User: How can an antibody grip a helical surface where exposed hydrophobic side chains lie among glutamates and arginines? The target is a bacterial protein containing a type II secretion system GspE N-terminal domain.

Target sequence: MVIRHREIRLGAKAVEKGLITAAQLGKAVSMQMKEDLLGEKRRLIGEILVEMGFMNQLQIEEVLQAQRNKKEVDLYDETPR

Starting antibody Fv: VH: QVQLVQSGAEVKKPGSSVKVSCKASGGNSKIGLISWVRQAPGQGLEWMGWIAASVDNTNYAQKFQGRVIITADESSNTAYMELNSLKSEDTAVYYCAKGIVVLSSPDRPTVFGILAIWGQGTMVTVSS VL: DIVLTQTPLSLPVSLGDQASISCRSSQSLELSPGNYNLHWYLQKPGQSPKLLIYKASTRASGVPDRFSGSGSGTDFTLKISRVEAEDLGVYFCSQNLQNGRYTFGAGTKLELK

Folding the sequences together gives this model.
């Protein structure tokens, strides 16, 4: 299974940091899954969050930098909400 | 590659409205993120707003808030910009432009919404 | 809104000259260290704008290496090492840092002496 762990953890990290709510993340994840089901090009969760207006580019970069500090840990069995 | 094709030139009277279309075609042609940018004769570029069609979200420049309506029809891959209560200073070429996300790696966006693909422009002339 | 100030507004050149165009921002355009939300477009006479450079220094696909961008924070520069006839037109800097809201500089017209 090819999985984009950094995308999932970006959403979870953003909720943890209080930048978005779990409900907002849920909407973005639902859109991403809908695009997959329709056979469309799958977009990154950060792109969807920015388009939905739930995050901006500075907030995305803040979360991505926090993930770099932990990028050797790939916790496949822990899925964010 | 994706192309944006706009509707033809328009001549309008003050107080009326104009609706310009922008159709995406070719390549992987979903309409996506579309900005509208205008340019009065001899002047610079002025951003009016964008629509993120897939999530039905819009953002308008403050100058145009209340006068501009940006919409999209994903089934026809077409975005629209409607400008109401036209004045002579609204005489301009109106461009649509598609914003893209650039990735630094397959999983990492590095810049959002750069205007990589532009329509040919639509001249709107507002005169009495 | 973030104001971008371009200088000069008109830049007369001879073919083969080096050209340099400045863009100054009212606020920092830094996303993270080394990453700047500042983009350059060229509008040739009678044409739509075309992306030249994004993130201050990265050339768009198909853009010749005689174009280079540099700068940081609030001060950015576009350089053309040897101006060719196809480079004539109006250059705009742009940003979309604040919630995807775009602004443009007023433009610099690169024209023959």
């Amino acid at each position: 299974m090819v999985i984009r762990h950094r995308e999932i953890r970006l959403g979870a990290k953003a909720v943890e940091k209080g930048l978005i709510t779990a409900a907002q993340l849920g909407k973005a994840v639902s859109m991403q899954m809908k695009e997959d089901l329709l056979g469309e090009k799958r977009r990154l969760i950060g792109e969807i969050l920015v388009e939905m207006g739930f995050m901006n580019q500075l907030q995305i970069e803040e979360v991505l930098q926090a993930q770099r500090n932990k990028k050797e840990v790939d916790l496949y069995d822990e899925t964010p909400r | 590659q994706v192309q944006l094709v706009q509707s033809g030139a328009e001549v309008k009277k003050p107080g009326s409205s104009v609706k310009v279309s922008c159709k995406a075609s070719g390549g992987n042609s979903k309409i996506g993120l579309i900005s509208w940018v205008r340019q009065a004769p001899g002047q610079g570029l002025e951003w009016m707003g964008w629509i993120a069609a897939s999530v039905d979200n819009t953002n308008y420049a403050q100058k145009f808030q209340g006068r501009v309506i940006i919409t999209a029809d994903e089934s026809s891959n077409t975005a629209y910009m409607e400008l109401n209560s036209l004045k002579s200073e609204d005489t301009a070429v109106y461009y649509c432009a598609k914003g893209i996300v650039v990735l630094s790696s397959p999983d990492r966006p590095t810049v959002f919404g750069i205007l990589a693909i532009w329509g040919q422009g639509t001249m709107v002339t507002v005169s009495s | 809104d973030i104001v971008l100030t371009q200088t000069p507004l008109s830049l007369p050149v001879s073919l083969g000259d080096q050209a340099s165009i400045s863009c100054r921002s009212s606020q920092s355009l830094e996303l993270s260290p080394g990453n700047y939300n500042l983009h350059w477009y060229l509008q040739k006479p009678g044409q739509s704008p075309k992306l030249l450079i994004y993130k201050a220094s990265t050339r768009a696909s198909g853009v010749p290496d005689r174009f280079s961008g540099s700068g940081s924070g609030t001060d950015f520069t576009l350089k053309i090492s040897r101006v060719e006839a196809e480079d004539l037109g109006v250059y705009f800097c742009s940003q979309n840092l604040q919630n995807g809201r775009y602004t443009f500089g007023a433009g610099t017209k690169l024209e023959l002496k």

Expert: It has to cover the hydrophobic patches while accommodating the charged and polar groups beside them. All structures and effects here are predictions, with no binding measurements behind them. Numbering is sequential along each chain, and each variant is compared with the template, the best design so far.

User: Heavy-chain Leu103, in CDR-H3, rests against the target's Leu44. What does Leu103→Phe do?

Expert: Predicted binding is weaker. The variant has no reliable pose, so its contacts can't be described. The rigid ring may fit this spot less well than leucine does.

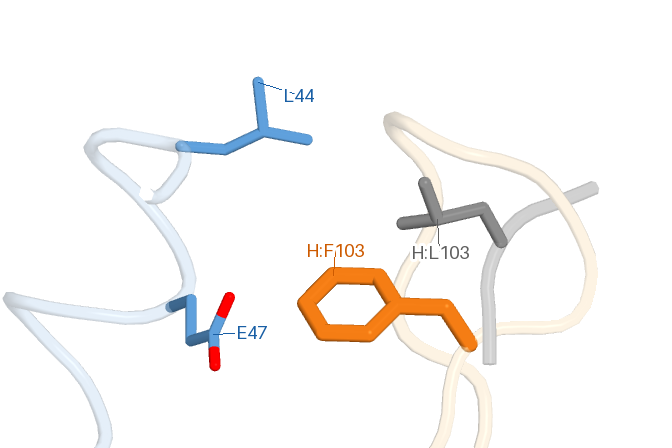
Heavy-chain Leu103→Phe beside target Leu44 and Glu47, with the old side chain gray, the new one orange and target residues blue. Each close-up shows one of several predicted models, with close polar atoms joined by dashes; some don't hold up in repeat predictions, and the text doesn't count them.

User: Heavy-chain Ala52, in CDR-H2, only grazes the target's Glu51. What about Ala52→Gly?

Expert: This is predicted to diminish binding, again without a dependable pose. So faint a contact explains little, but glycine may loosen the loop.

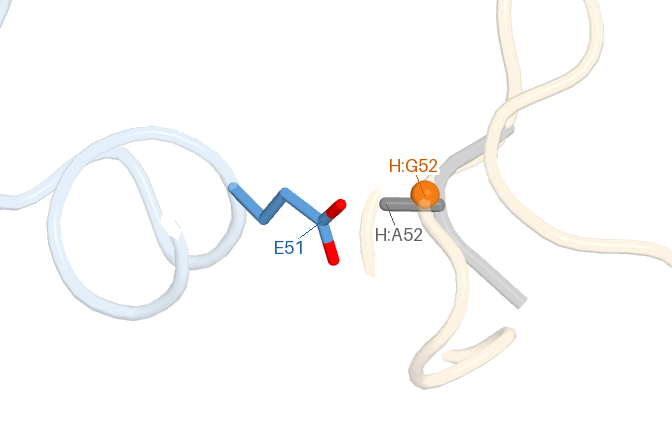
Heavy-chain Ala52→Gly near target Glu51, with the variant laid onto the template's pose.

User: Heavy-chain Arg108, in CDR-H3, forms a salt bridge with target Glu61 and lies against Leu64, close to the like-charged Arg68. How does Arg108→Tyr fare?

Expert: Predicted affinity is about the same, so arginine stays. Tyrosine hydrogen-bonds to Glu61 and lies against both it and Leu64. Losing the salt bridge may be offset by these contacts and by relief from the repulsion.

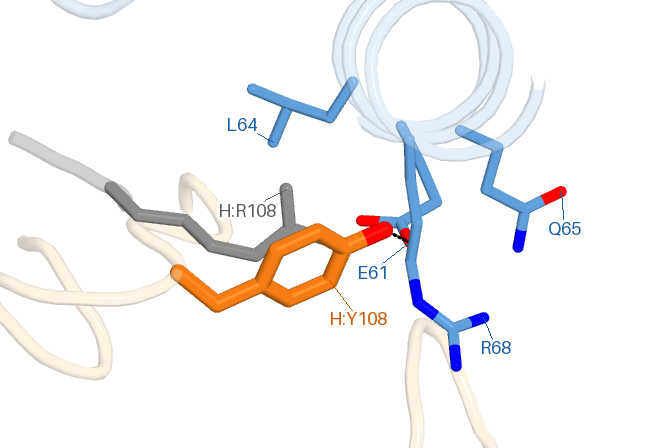
Heavy-chain Arg108→Tyr with target Glu61, Leu64, Gln65 and Arg68.

User: Heavy-chain Gly113, also in CDR-H3, makes no lasting contact with the target. What happens with Gly113→Lys?

Expert: The modelled interaction gets stronger, and lysine enters the template. It leans on target Val50, and its backbone hydrogen-bonds to Gln57. Heavy-chain Asn57 also gains contact with target Phe54, and light-chain Asn96 adds a hydrogen bond to Gln57. A side chain here probably fills empty space and steadies the loop.

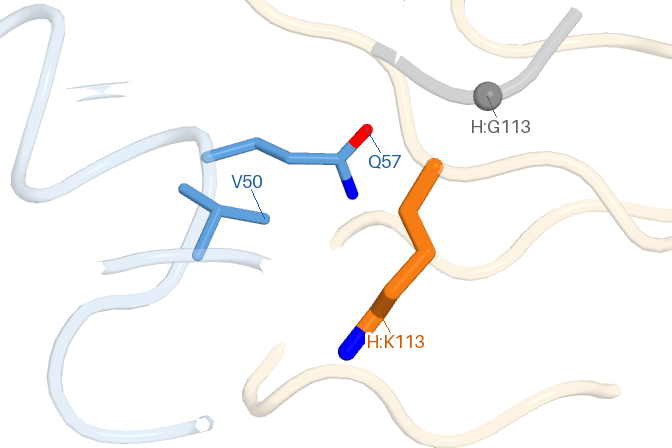
Heavy-chain Gly113→Lys with target Val50 and Gln57.

User: Heavy-chain Leu33, in CDR-H1, just brushes target Glu51. What does Leu33→Gln bring?

Expert: Predicted affinity is higher, so the template now carries Gln33 along with Lys113. The glutamine hydrogen-bonds to the backbone of Glu51. Its amide likely satisfies a polar group to which leucine can offer nothing.

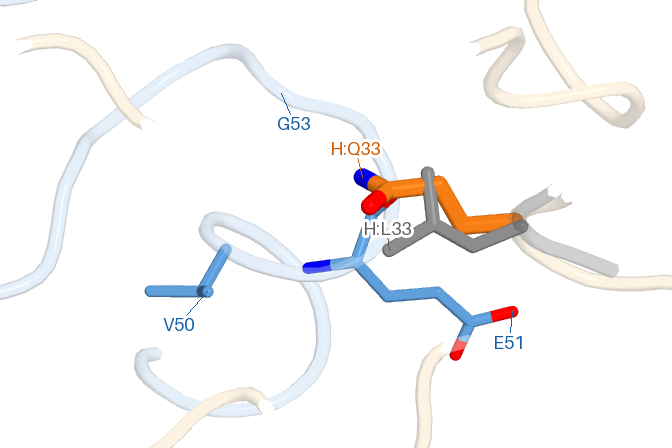
Heavy-chain Leu33→Gln with target Val50, Glu51 and Gly53.

User: Heavy-chain Asp107, in CDR-H3, has a glancing contact with target Arg6. And Asp107→Ser?

Expert: Predicted binding is essentially unchanged, and aspartate remains. Serine makes no persistent target contact, which suggests that the charge contributes little at this edge of the site.

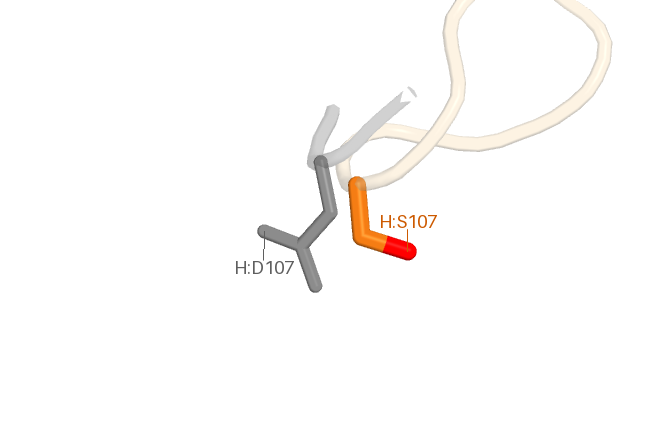
Heavy-chain Asp107→Ser, with no target residue close enough to be drawn.

User: Heavy-chain Ser54, in CDR-H2, skims the target's Met31 and Met52. How does Ser54→Tyr turn out?

Expert: The modelled interaction gets weaker. Tyrosine does settle against Met31, so the contacts don't account for the loss. The loop may have trouble accommodating a larger residue.

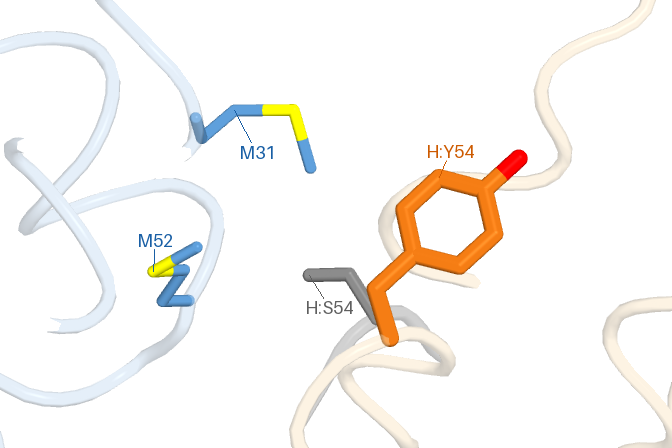
Heavy-chain Ser54→Tyr with target Met31 and Met52.

User: What about heavy-chain Asp107→Ser + Lys113→Val? The aspartate grazes target Arg6, while the lysine contacts Val50 and bonds to Gln57 through its backbone.

Expert: Predicted affinity holds about level, and neither replacement is kept. Ser107 has no stable contact, Val113 only brushes Val50 and Gln57, and Gln57 loses its hydrogen bonds with light-chain Asn37 and the Asn96 backbone. Since Ser107 alone is neutral, lysine's charge seems dispensable.

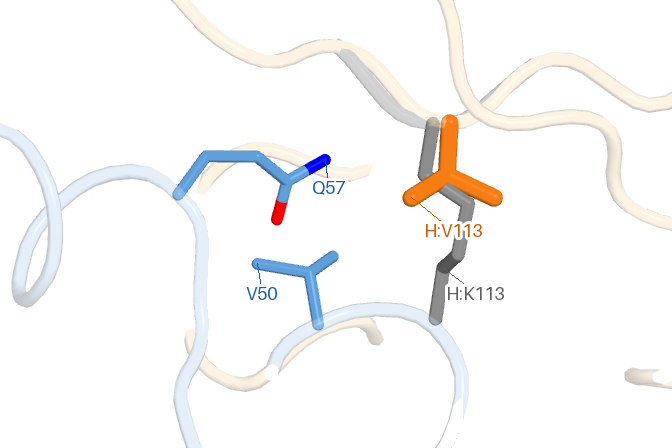
Heavy-chain Lys113→Val with target Val50 and Gln57.

User: Light-chain Leu97, in CDR-L3, sits against target Leu58. What follows from Leu97→Ile?

Expert: There is no appreciable change in predicted binding, so leucine stays. Isoleucine also meets Leu58, and this hydrophobic contact apparently tolerates either shape.

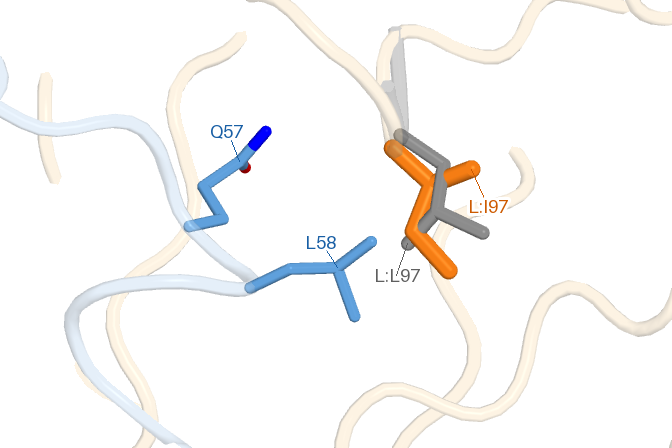
Light-chain Leu97→Ile with target Gln57 and Leu58.

User: Back at heavy-chain Ser54, lightly touching target Met31 and Met52, what does Ser54→Asn do?

Expert: Predicted affinity is lower. Asparagine reaches Met31, as tyrosine does. With both an amide and an aromatic ring falling short, small size is plausibly what suits this position.

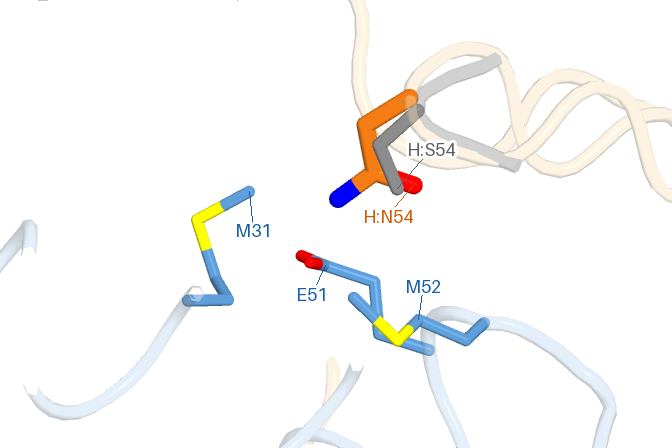
Heavy-chain Ser54→Asn with target Met31, Glu51 and Met52.

User: Heavy-chain Val55, in CDR-H2, nestles against target Lys27, Met52 and Phe54, and light-chain Asn37, in CDR-L1, hydrogen-bonds to Gln57. What about Val55→Tyr + Asn37→Glu?

Expert: The pair is predicted to diminish binding. Glu37 keeps the bond to Gln57, but Tyr55 has no lasting target contact. Heavy-chain Gln33 gains a bond to the target's Val50 backbone, and heavy-chain Ala53 meets Glu51 with a backbone-to-backbone bond. Meanwhile heavy-chain Asn57 loses its bond to the Met52 backbone, and Lys113 loses its hold on Val50 and Gln57. Tyrosine's bulk or glutamate's charge could be shifting the fit, and neither can be singled out.

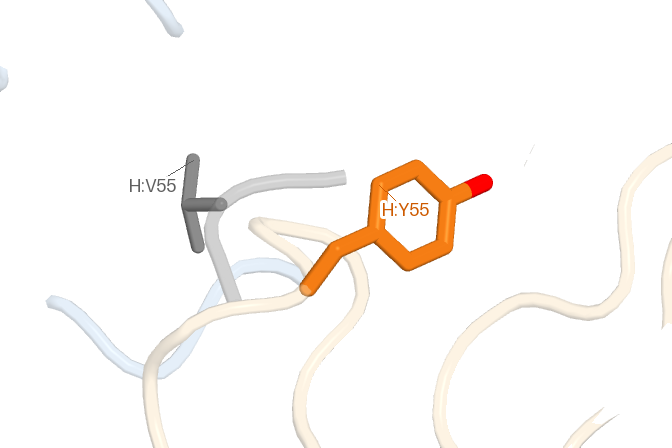
Heavy-chain Val55→Tyr, with the old binder laid onto the new pose and no target residue close enough to be drawn.

User: Light-chain Ser32, in CDR-L1, lies against target Glu61. How does Ser32→Thr compare?

Expert: Predicted binding is weaker. Threonine still touches Glu61, and heavy-chain Val101 gains contact with Val50. However, heavy-chain Thr110 loses its hydrogen bond to Glu61, while light-chain Asn37 and the heavy-chain Lys113 backbone lose theirs to Gln57. Branching so near the backbone may nudge neighbouring loops out of place.

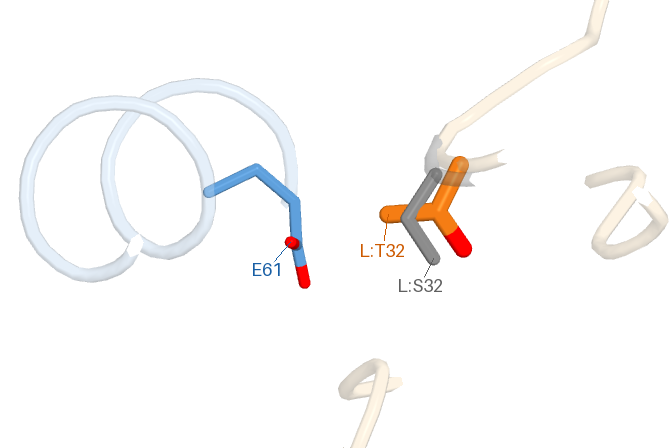
Light-chain Ser32→Thr with target Glu61.

User: Heavy-chain Lys113 contacts target Val50 and has its backbone bond to Gln57. What does Lys113→Thr do?

Expert: The modelled interaction stays much the same, and lysine is retained. Threonine only skims both residues, and the light-chain Asn96 backbone loses its bond to Gln57. As with valine, a modest uncharged side chain seems sufficient.

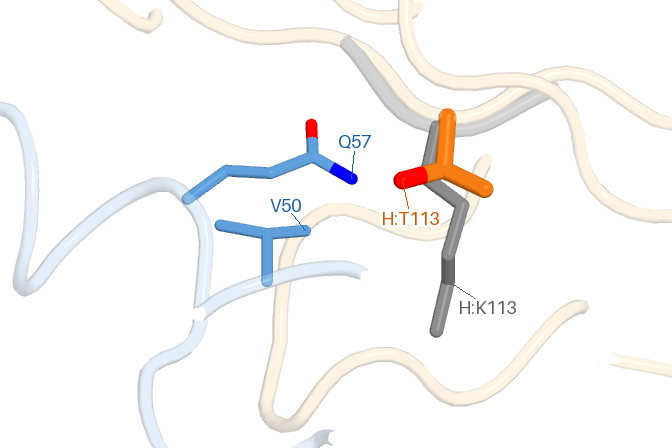
Heavy-chain Lys113→Thr with target Val50 and Gln57.

User: And heavy-chain Lys113→Asp, starting from those same contacts?

Expert: Predicted affinity is lower, although aspartate preserves both the Val50 contact and the backbone bond to Gln57. Charge is the likely cause, since the target's Glu47 and Glu51 flank Val50 and could repel a carboxylate.

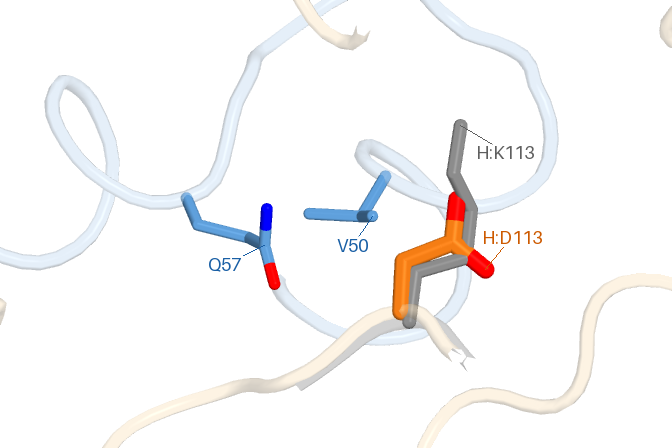
Heavy-chain Lys113→Asp with target Val50 and Gln57.

User: Returning to light-chain Ser32, against target Glu61, what happens with Ser32→Met?

Expert: Predicted binding is comparable, and serine stays. Methionine also rests on Glu61. It is larger than threonine but unbranched and flexible, which fits the idea that shape matters more than size here.

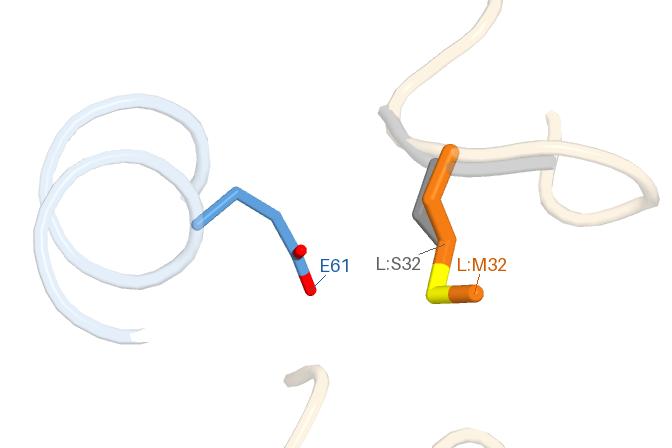
Light-chain Ser32→Met with target Glu61.

User: In CDR-H3, heavy-chain Phe112 hardly touches target Gln57, while Lys113 engages Val50 and Gln57. What about Phe112→Thr + Lys113→Gln?

Expert: Together they are predicted to boost binding, and both join the template. Thr112 still only grazes Gln57, and Gln113 keeps the Val50 contact and the backbone bond. Heavy-chain Val101 now meets target Val50 and heavy-chain Val111 meets Glu47, although heavy-chain Lys30 comes near the like-charged Arg43. The loop may sit more snugly on the helix, but neither replacement appears alone, so the credit belongs to the pair.

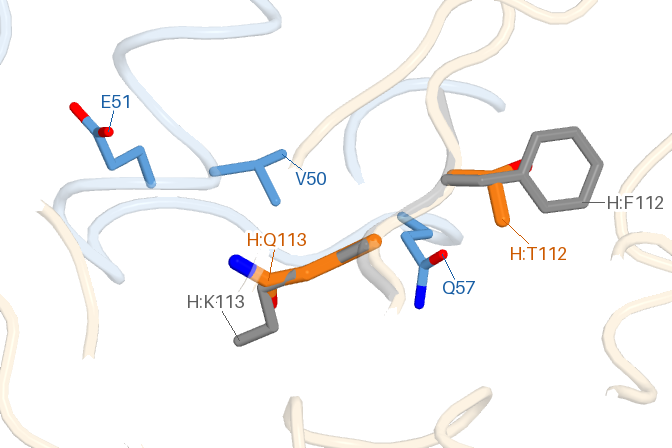
Heavy-chain Phe112→Thr + Lys113→Gln with target Val50, Glu51 and Gln57.

User: Heavy-chain Val111, in the same loop, fits against target Glu47, Gln57 and Ile60. What does Val111→Ser do?

Expert: The modelled interaction gets weaker, so valine stays. Serine hydrogen-bonds to the Glu47 backbone and touches Val50, and heavy-chain Lys30 moves away from Arg43. But heavy-chain Gln113 loses its Val50 contact and its backbone bond to Gln57. The new bond probably cannot make up for valine's hydrophobic fit and its support of the loop.

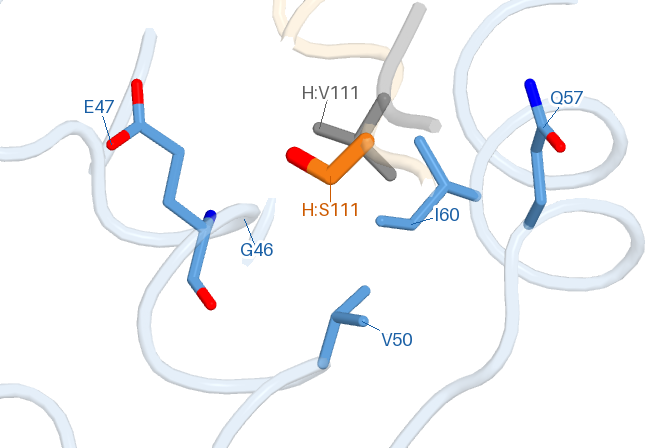
Heavy-chain Val111→Ser with target Gly46, Glu47, Val50, Gln57 and Ile60.

User: Which design comes out best overall?

Expert: The one with heavy-chain Leu33→Gln + Phe112→Thr + Gly113→Gln and the original light chain. Its predicted binding is far stronger than the starting design's, and its interface is modelled with confidence.

Final sequence: VH: QVQLVQSGAEVKKPGSSVKVSCKASGGNSKIGQISWVRQAPGQGLEWMGWIAASVDNTNYAQKFQGRVIITADESSNTAYMELNSLKSEDTAVYYCAKGIVVLSSPDRPTVTQILAIWGQGTMVTVSS VL: DIVLTQTPLSLPVSLGDQASISCRSSQSLELSPGNYNLHWYLQKPGQSPKLLIYKASTRASGVPDRFSGSGSGTDFTLKISRVEAEDLGVYFCSQNLQNGRYTFGAGTKLELK

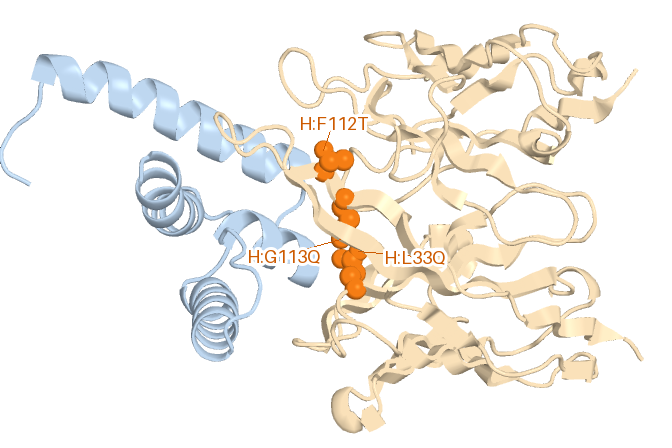
The whole final complex, with the target pale blue, the binder pale orange and side chains that differ from the start as orange spheres.

User: What does this target want from a binder?

Expert: The predictions favor compact hydrophobic side chains on its nonpolar patches. In the heavy chain, Leu103 covers target Leu44, Val101 meets Val50, Val111 meets Ile60, and Val55 lies on Met52 and Phe54. Leucine or isoleucine at light-chain 97 suits target Leu58.

Around these, they favor neutral hydrogen-bonding groups. Heavy-chain Gln33 and Asn57 reach the target backbone from Glu51 to Gly53, while target Gln57 bonds with light-chain Asn37 and Asn96 and the heavy-chain Gln113 backbone. Heavy-chain 113 does best as glutamine paired with Thr112, though lysine, valine and threonine are tolerated. Salt bridges link heavy-chain Lys30 to target Glu35 and Glu40, and heavy-chain Arg108 to Glu61, where tyrosine serves about as well.

In the heavy chain, the predictions argue against glycine at 52, glycine or aspartate at 113, phenylalanine at 103, serine at 111 and enlarging Ser54. They also disfavor threonine at light-chain 32, and heavy-chain Tyr55 combined with light-chain Glu37.